# Editing a nanobody against a Corynebacterium transcriptional regulator

Target, a transcriptional regulator from Corynebacterium (possibly one domain of it): MSRNHTREKFRKVRIDPGVIDQACTNLGLGDDKLGAKLRRSQTTIRQWRKGDTVPTASDLVRLQFLTGRPYSTMLICEDGGDDTDQVA

Starting nanobody, numbered sequentially along the chain: QVQLVESGGGLVQAGGSLRLSCTASGRTSSIEFVAWFRQAPGKEREFLATVEWDSGIAYYMDSVKGRFTISRDKGKNTVYLQMDSLKPEDTAVYYCTALVWYRGPSIYWGQGTQVTVSS

Predicted structure:
């Protein structure tokens, strides 16, 4: 017998790629060298830009330092609408 | 914790020079980067330059490259911002910031020092 589900929206969170652009600009570095300064691979930086992965809290602190952006502006909450209402 | 104290601000004529200092105290062995930002009235905070604590490698925004020099003295726990060829547009409160890694990253800010460049 199946249980009743409480429907929950899945929200997609990603970094605003402008944060990465600004960090690169501020340091005069491309993604590979920025990654090295953040102890991350170039692949991780690219994944952040694409929204495939989300930076950790620690990553966001470092990016905030390098950019001066308010934390509230660094992440984008993408509402996928009701089409993302899949039961886990 | 890390405390940061800036000094060296003041009033200077256009074309002049100032040297800002930022002295860190507390858990300074875990500093990764020190940066200078500035904020003019009614404007957003602006990143200027940063230095890697261990290597001493410095990075600059184009707006200050060639005029400003950031450096650090690990023995004195001090970071400097040498500002040459100052312009009235450089008038702002200048902030020292430190990125510290101790069981996770933390950012510390100084109180700021006023720099005023008169024409």
């Amino acid at each position: 017998m199946s249980r009743n589900h409480t429907r929950e929206k899945f929200r997609k969170v990603r970094i605003d790629p402008g944060v990465i652009d600004q960090a690169c600009t501020n340091l005069g570095l491309g993604d590979d060298k920025l990654g090295a300064k953040l102890r991350r691979s170039q692949t991780t930086i690219r994944q952040w830009r694409k929204g495939d992965t989300v930076p950790t809290a620690s990553d966001l602190v470092r990016l905030q330092f390098l950019t001066g952006r308010p934390y509230s502006t660094m992440l984008i909450c993408e509402d996928g609408g009701d089409d993302t209402d899949q039961v886990a | 914790q890390v405390q940061l104290v800036e000094s060296g601000g003041g009033l200077v004529q256009a074309g002049g020079s100032l040297r800002l200092s930022c002295t860190a105290s507390g858990r300074t062995s875990s500093i990764e980067f020190v940066a200078w930002f500035r904020q003019a009235p009614g404007k957003e905070r602006e990143f200027l330059a940063t230095v890697e604590w261990d290597s001493g490698i410095a990075y600059y925004m184009d707006s200050v490259k060639g005029r400003f020099t950031i450096s650090r003295d690990k023995g004195k726990n001090t970071v400097y911002l040498q500002m040459d060829s100052l312009k009235p547009e450089d008038t702002a409160v200048y902030y020292c910031t430190a990125l510290v890694w101790y069981r996770g990253p933390s950012i510390y800010w100084g109180q700021g020092t006023q720099v005023t460049v008169s024409s």

All structures here are computed rather than measured, as is every verdict on whether an edit strengthens, weakens or preserves binding.

## Variant 1: S30D

What does S30D, in the nanobody's CDR1, do to the starting design?

Prediction: Affinity is about unchanged in silico. Neither serine nor aspartate makes a lasting contact with the target, so the added negative charge appears to have no partner. The starting design remains the running best.

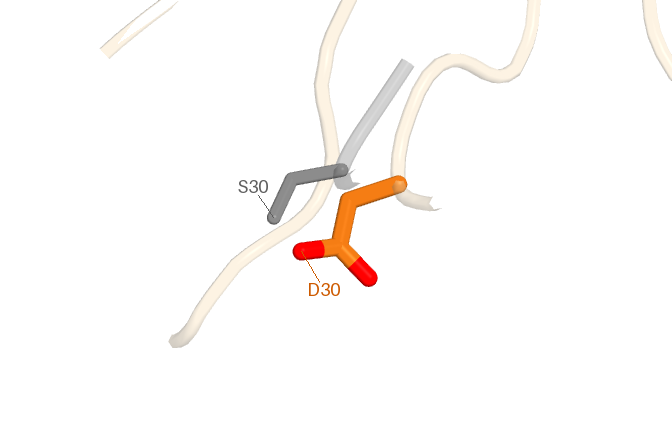
Close-up of S30D, with the old side chain gray and the new one orange; target residues, blue in these close-ups, are too distant to be drawn here. The close-ups each come from a single predicted structure, whose polar contacts are dashed; only those that persist from model to model count as bonds in the text.

## Variant 2: E52D

How does the nanobody respond to E52D, which shortens an acidic side chain in CDR2?

Prediction: The variant underperforms in silico. E52 both lies against the target's K37 and forms a salt bridge with it, whereas D52 keeps only the salt bridge.

The pose also shifts. Binder F33 picks up target K37 and L66, binder F47 moves from target N26 to G68, and binder F37 and Y59 lose target G68 and L27, respectively. The shorter acid may reach the lysine only at the cost of the surrounding fit. E52 stays.

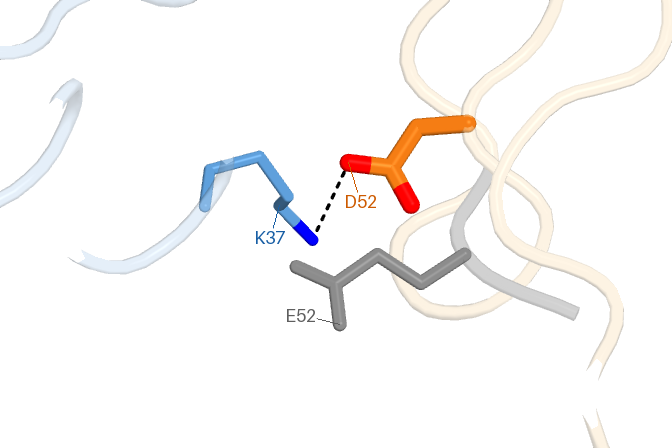
E52D beside target K37.

## Variant 3: I107V

What follows from I107V, which trims a methyl group from CDR3?

Prediction: Predicted affinity rises. I107 rests against V61 and F65 on a target helix, while V107 keeps only F65. A lost contact does not itself explain a gain, though the smaller side chain may let the loop settle more comfortably. I107V is carried forward in the new running best.

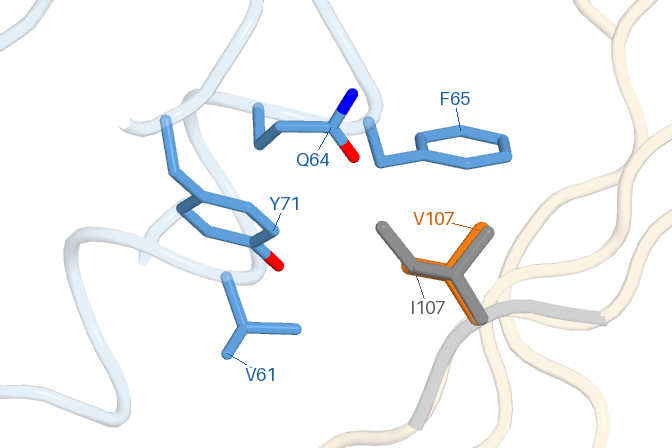
I107V with target V61, Q64, F65 and Y71.

## Variant 4: A35L

How does A35L, a larger hydrophobic residue in CDR1, compare with the running best?

Prediction: It brings a large predicted loss. The methyl group of A35 sits against the ring of target F65, and with leucine there the complex cannot be modelled reliably. The likely reason is that this spot has room for little more than a methyl. A35 is kept.

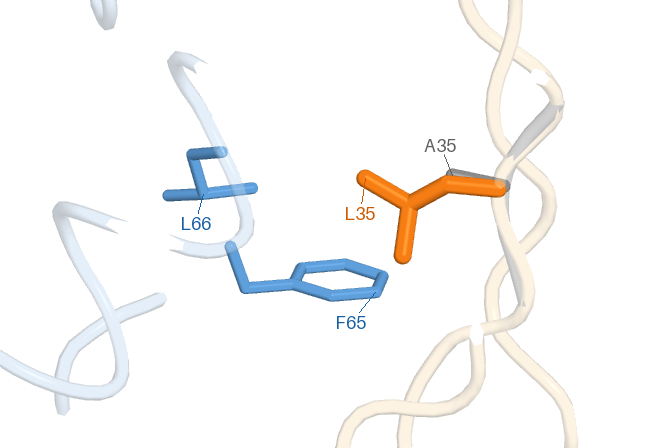
A35L, laid onto the earlier design's pose, with target F65 and L66.

## Variant 5: L99K

What happens when L99K puts a positive charge into CDR3?

Prediction: Predicted affinity falls sharply. L99 nestles against target R62 and F65, but the lysine variant finds no dependable binding position. Lysine would bring its charge close to an arginine and replace a branched hydrophobic surface beside an aromatic ring, both plausible penalties. The edit is dropped.

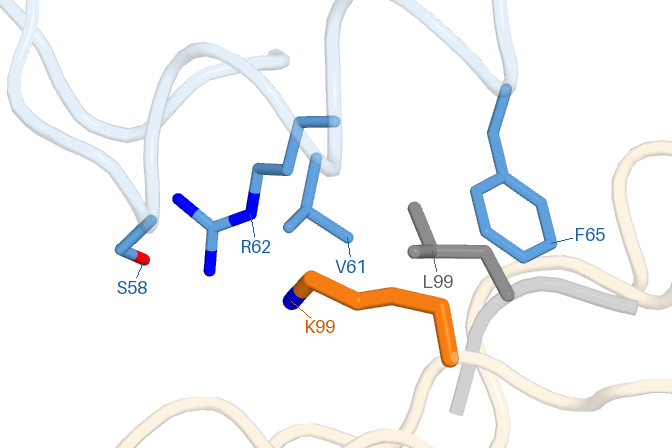
L99K with target S58, V61, R62 and F65.

## Variant 6: E32L

What is the effect of E32L, exchanging an acid for a hydrophobic residue in CDR1?

Prediction: The result is a large predicted loss. E32 forms salt bridges with target R39 and R62, while L32 only grazes target K37 and R39. Binder F33 gains contact with K37, apparently too little to compensate. This basic part of the target seems to call for an acidic partner, and E32 stays.

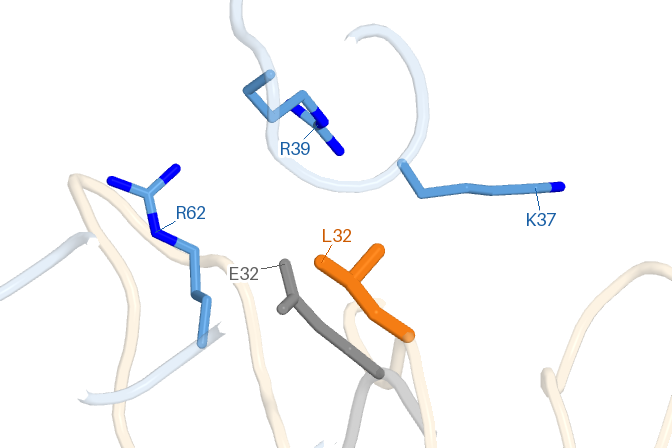
E32L with target K37, R39 and R62.

## Variant 7: P105N

How does the design fare with P105N, a polar replacement for a CDR3 proline?

Prediction: It underperforms the running best in silico. P105 lies against target S58 and V61. N105 hydrogen-bonds to S58, including its backbone, and to R62, while resting against V61 and R62.

The richer contacts do not account for the loss. Proline may hold the loop in a useful shape, and new hydrogen bonds must repay the cost of stripping water from polar groups. P105 is retained.

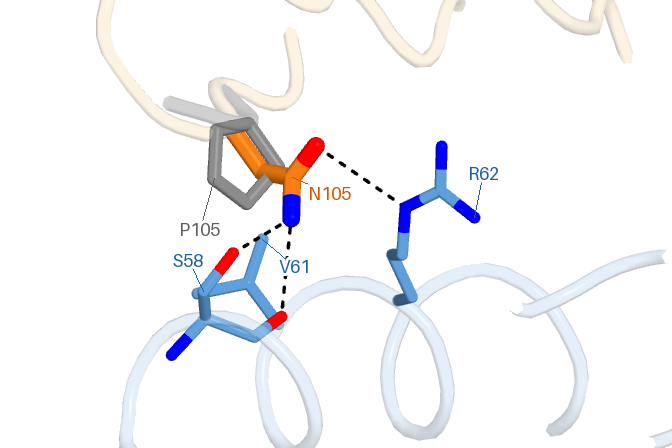
P105N with target S58, V61 and R62.

## Variant 8: L99Y

What does an aromatic side chain do in CDR3, as in L99Y?

Prediction: Predicted affinity drops steeply. Leucine's fit against target R62 and F65 gives way to a complex with no trustworthy placement. Tyrosine can pair well with arginine and phenylalanine in general, but here its rigid ring is probably too large or the wrong shape. L99 stays.

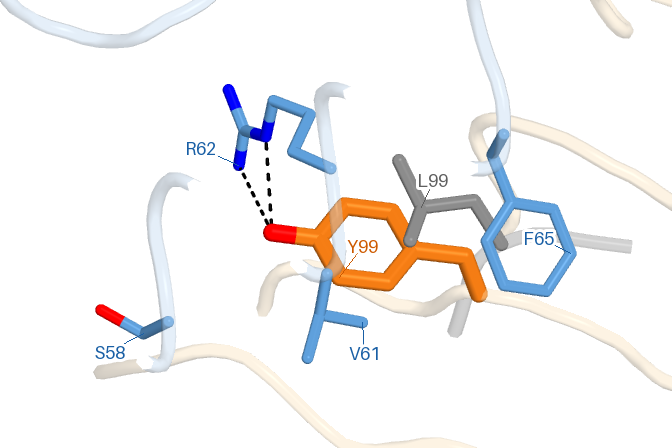
L99Y with target S58, V61, R62 and F65.

## Variant 9: W101N

Where does W101N, swapping a bulky CDR3 residue for a small polar one, leave the design?

Prediction: The variant outperforms the running best in silico. In that design W101 leans on target R62, whereas N101 only brushes target R39 and R62. No strong new contact explains the gain, but a small polar residue may suit this charged surface better than a large indole. W101N is carried forward, so the running best is now I107V/W101N.

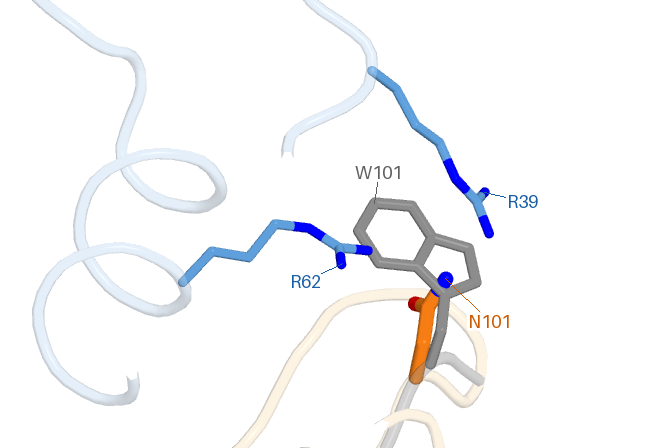
W101N with target R39 and R62.

## Variant 10: V107N

What changes when V107N makes this CDR3 position polar?

Prediction: Predicted affinity holds about level. Like valine, N107 stays against target F65, and it adds a hydrogen bond to target Q64 without a net benefit. Together with I107V, this suggests that compact size matters more here than hydrophobicity. The running best keeps V107.

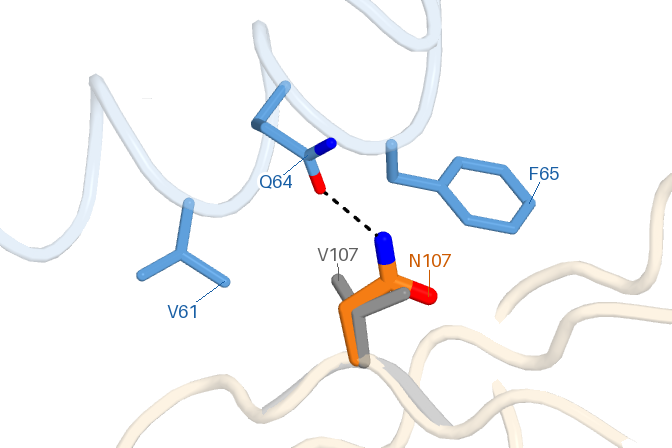
V107N with target V61, Q64 and F65.

## Variant 11: L99A

How does shrinking a CDR3 side chain with L99A play out?

Prediction: The predicted loss is large. A99 still touches target F65 but no longer reaches R62, which binder F33 now contacts. The framework contacts rearrange too: binder F47 and M61 leave target N26, F47 meets target T67 and G68, and binder F37 loses T67.

Alanine probably leaves a gap. Taken with lysine and tyrosine, it points to a site that needs a medium-sized hydrophobic side chain. The edit is not kept.

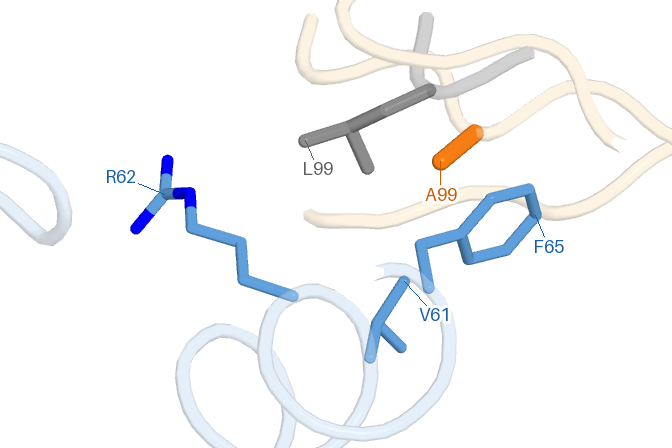
L99A with target V61, R62 and F65.

## Variant 12: S106F

What comes of adding a ring to CDR3 through S106F?

Prediction: Predicted affinity falls a long way. S106 only skims target V61, and F106 makes no persistent target contact. So small a change in contacts does not explain the loss; the bulky ring may instead disturb the loop that presents binder P105 and V107. S106 stays.

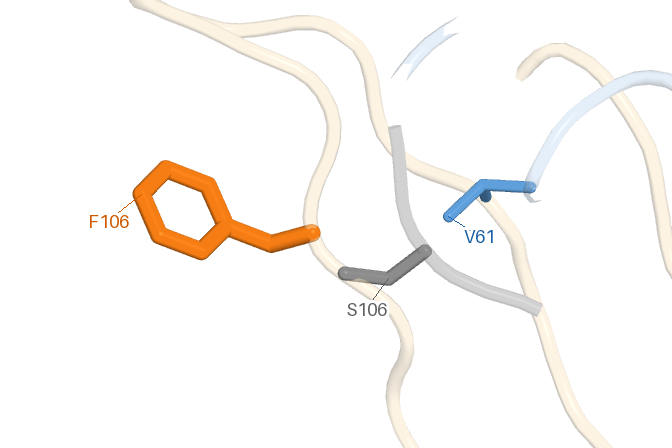
S106F near target V61.

## Variant 13: L99W

How does L99W, the largest side chain available, perform in CDR3?

Prediction: It underperforms by a wide margin in silico. Where leucine fits against target R62 and F65, tryptophan leaves the nanobody without a reliable modelled position, probably through crowding. Larger, smaller and charged replacements have each given large predicted losses, suggesting a close match to leucine's shape and chemistry. L99 remains.

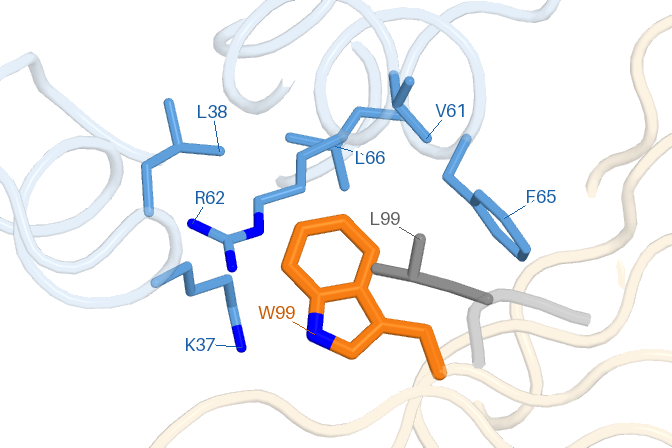
L99W with target K37, L38, V61, R62, F65 and L66.

## Variant 14: T97V

What does T97V, replacing a hydroxyl with a methyl at the base of CDR3, do?

Prediction: There is no clear predicted gain or loss. Threonine and valine have nearly the same shape, and both lie against target F65. The hydroxyl therefore seems neither needed nor harmful. The running best keeps T97.

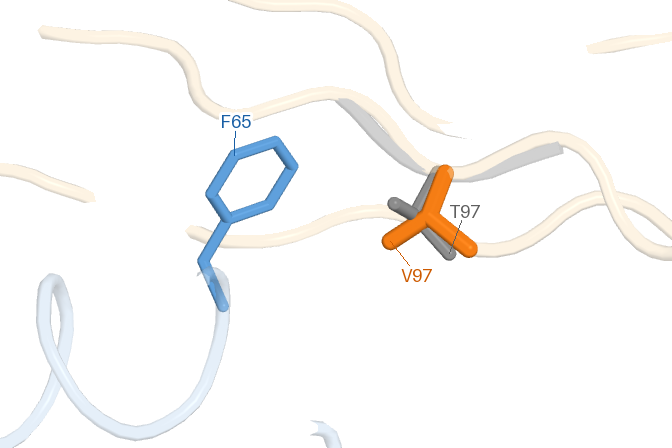
T97V beside target F65.

## Variant 15: A35Y

What is the outcome of A35Y, an aromatic residue in CDR1?

Prediction: Predicted affinity falls heavily. Alanine's close contact with target F65 is replaced by a complex too uncertain to interpret. Since leucine behaves the same way, bulk is the likeliest cause, whether the side chain is aliphatic or aromatic. A35 stays.

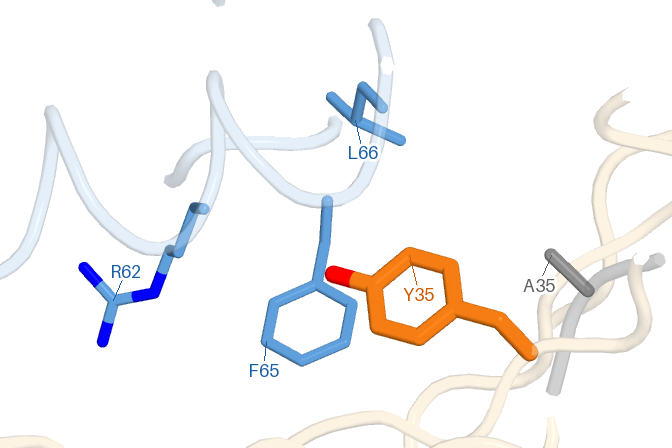
A35Y with target R62, F65 and L66.

## Variant 16: S106A

How does S106A, removing a hydroxyl from CDR3, compare?

Prediction: The variant performs about as well as the running best in silico. Alanine, like serine, makes only glancing contact with target V61. The hydroxyl appears dispensable, so the loss with phenylalanine more likely comes from its bulk. S106 is retained.

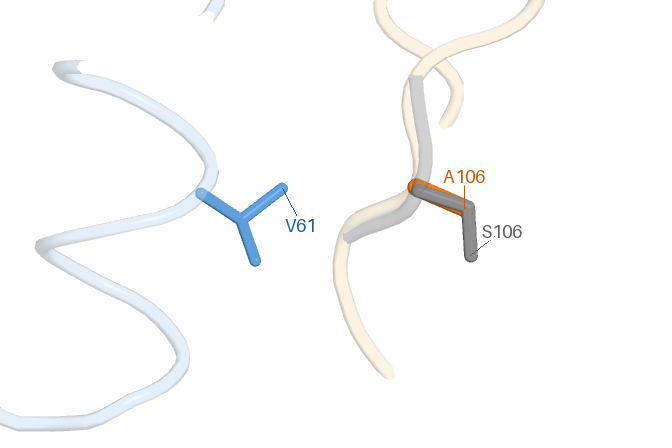
S106A near target V61.

## Variant 17: V34T

What happens when V34T introduces a hydroxyl into CDR1?

Prediction: Predicted affinity is essentially preserved. Both valine and the similarly shaped threonine sit at the very edge of contact with target F65, so the change in polarity probably matters little to the interface. The running best is still I107V/W101N.

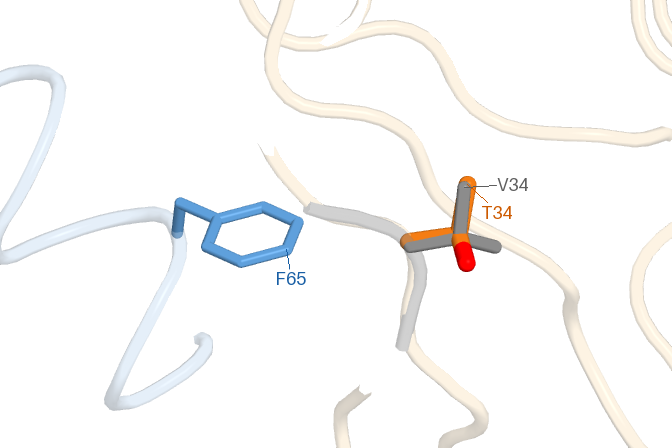
V34T near target F65.

## Variant 18: F33D

What results from F33D, trading an aromatic ring for an acid in CDR1?

Prediction: The edit yields a predicted gain. F33 rests against target F65; D33 keeps that contact and adds a salt bridge to target K37, which binder E52 also engages.

Other contacts adjust. Binder F47 gains target L27, binder Y59 gains target L29, and binder M61 forms a backbone-to-backbone hydrogen bond with target N26. Meanwhile, binder E32 loses its salt bridge to target R39, Y59 its hydrogen bond to K37, and binder T97 its contact with F65. The new charge pair is a plausible source of the gain, though the closer fit around target N26 may contribute. F33D is carried forward.

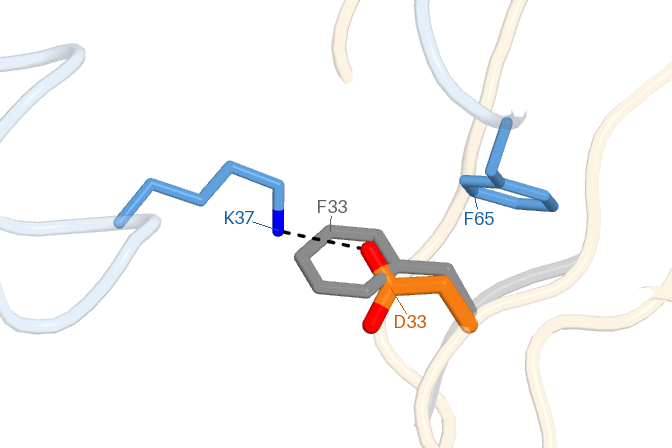
F33D with target K37 and F65.

## The final design

The overall best is F33D/W101N/I107V, with a confidently modelled interface and a large predicted gain over the starting design.

Final sequence: QVQLVESGGGLVQAGGSLRLSCTASGRTSSIEDVAWFRQAPGKEREFLATVEWDSGIAYYMDSVKGRFTISRDKGKNTVYLQMDSLKPEDTAVYYCTALVNYRGPSVYWGQGTQVTVSS

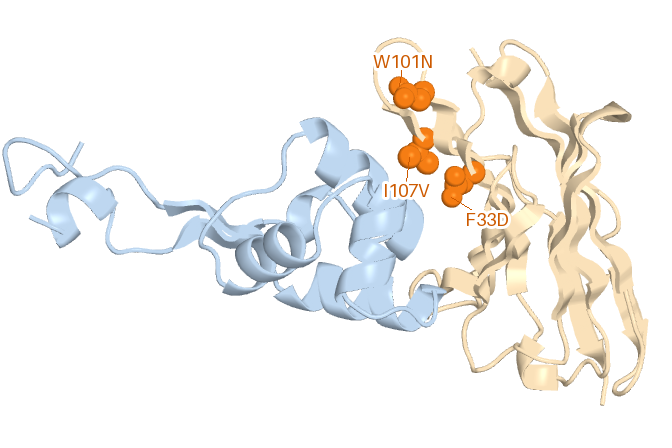
The whole final complex, with the target pale blue, the binder pale orange and the side chains that differ from the start as orange spheres.

## What this target wants from a binder

The predictions favor a close fit around target F65, which is contacted by binder D33, A35, L99 and V107. Leucine at 99, spanning target R62 and F65, is preferred to every replacement tried. Position 35 favors tiny alanine, and position 107 a compact residue, either valine or asparagine.

They also favor acids facing the target's basic residues: binder E32 toward R62, and binder D33 and E52 toward K37. At 52, the longer glutamate outperforms aspartate in silico. Nearby, position 101 favors small, polar asparagine over tryptophan.

Along the target helix bearing S58, V61 and R62, the predictions favor proline at binder 105 and a small neighbor at 106. Binder F37, F47, Y59 and M61 complete the modelled interface, covering target T25, N26, L27, L29, T67 and G68, although no variant tests their preferences. The edits tried at binder 30, 34 and 97 make little predicted difference.

The predictions weigh against bulk at binder 35 or 106, a larger, smaller or positively charged residue at 99, and a hydrophobic replacement for the acid at 32. Extra hydrogen bonds alone bring no predicted gain at 105 or 107, where shape appears to matter more.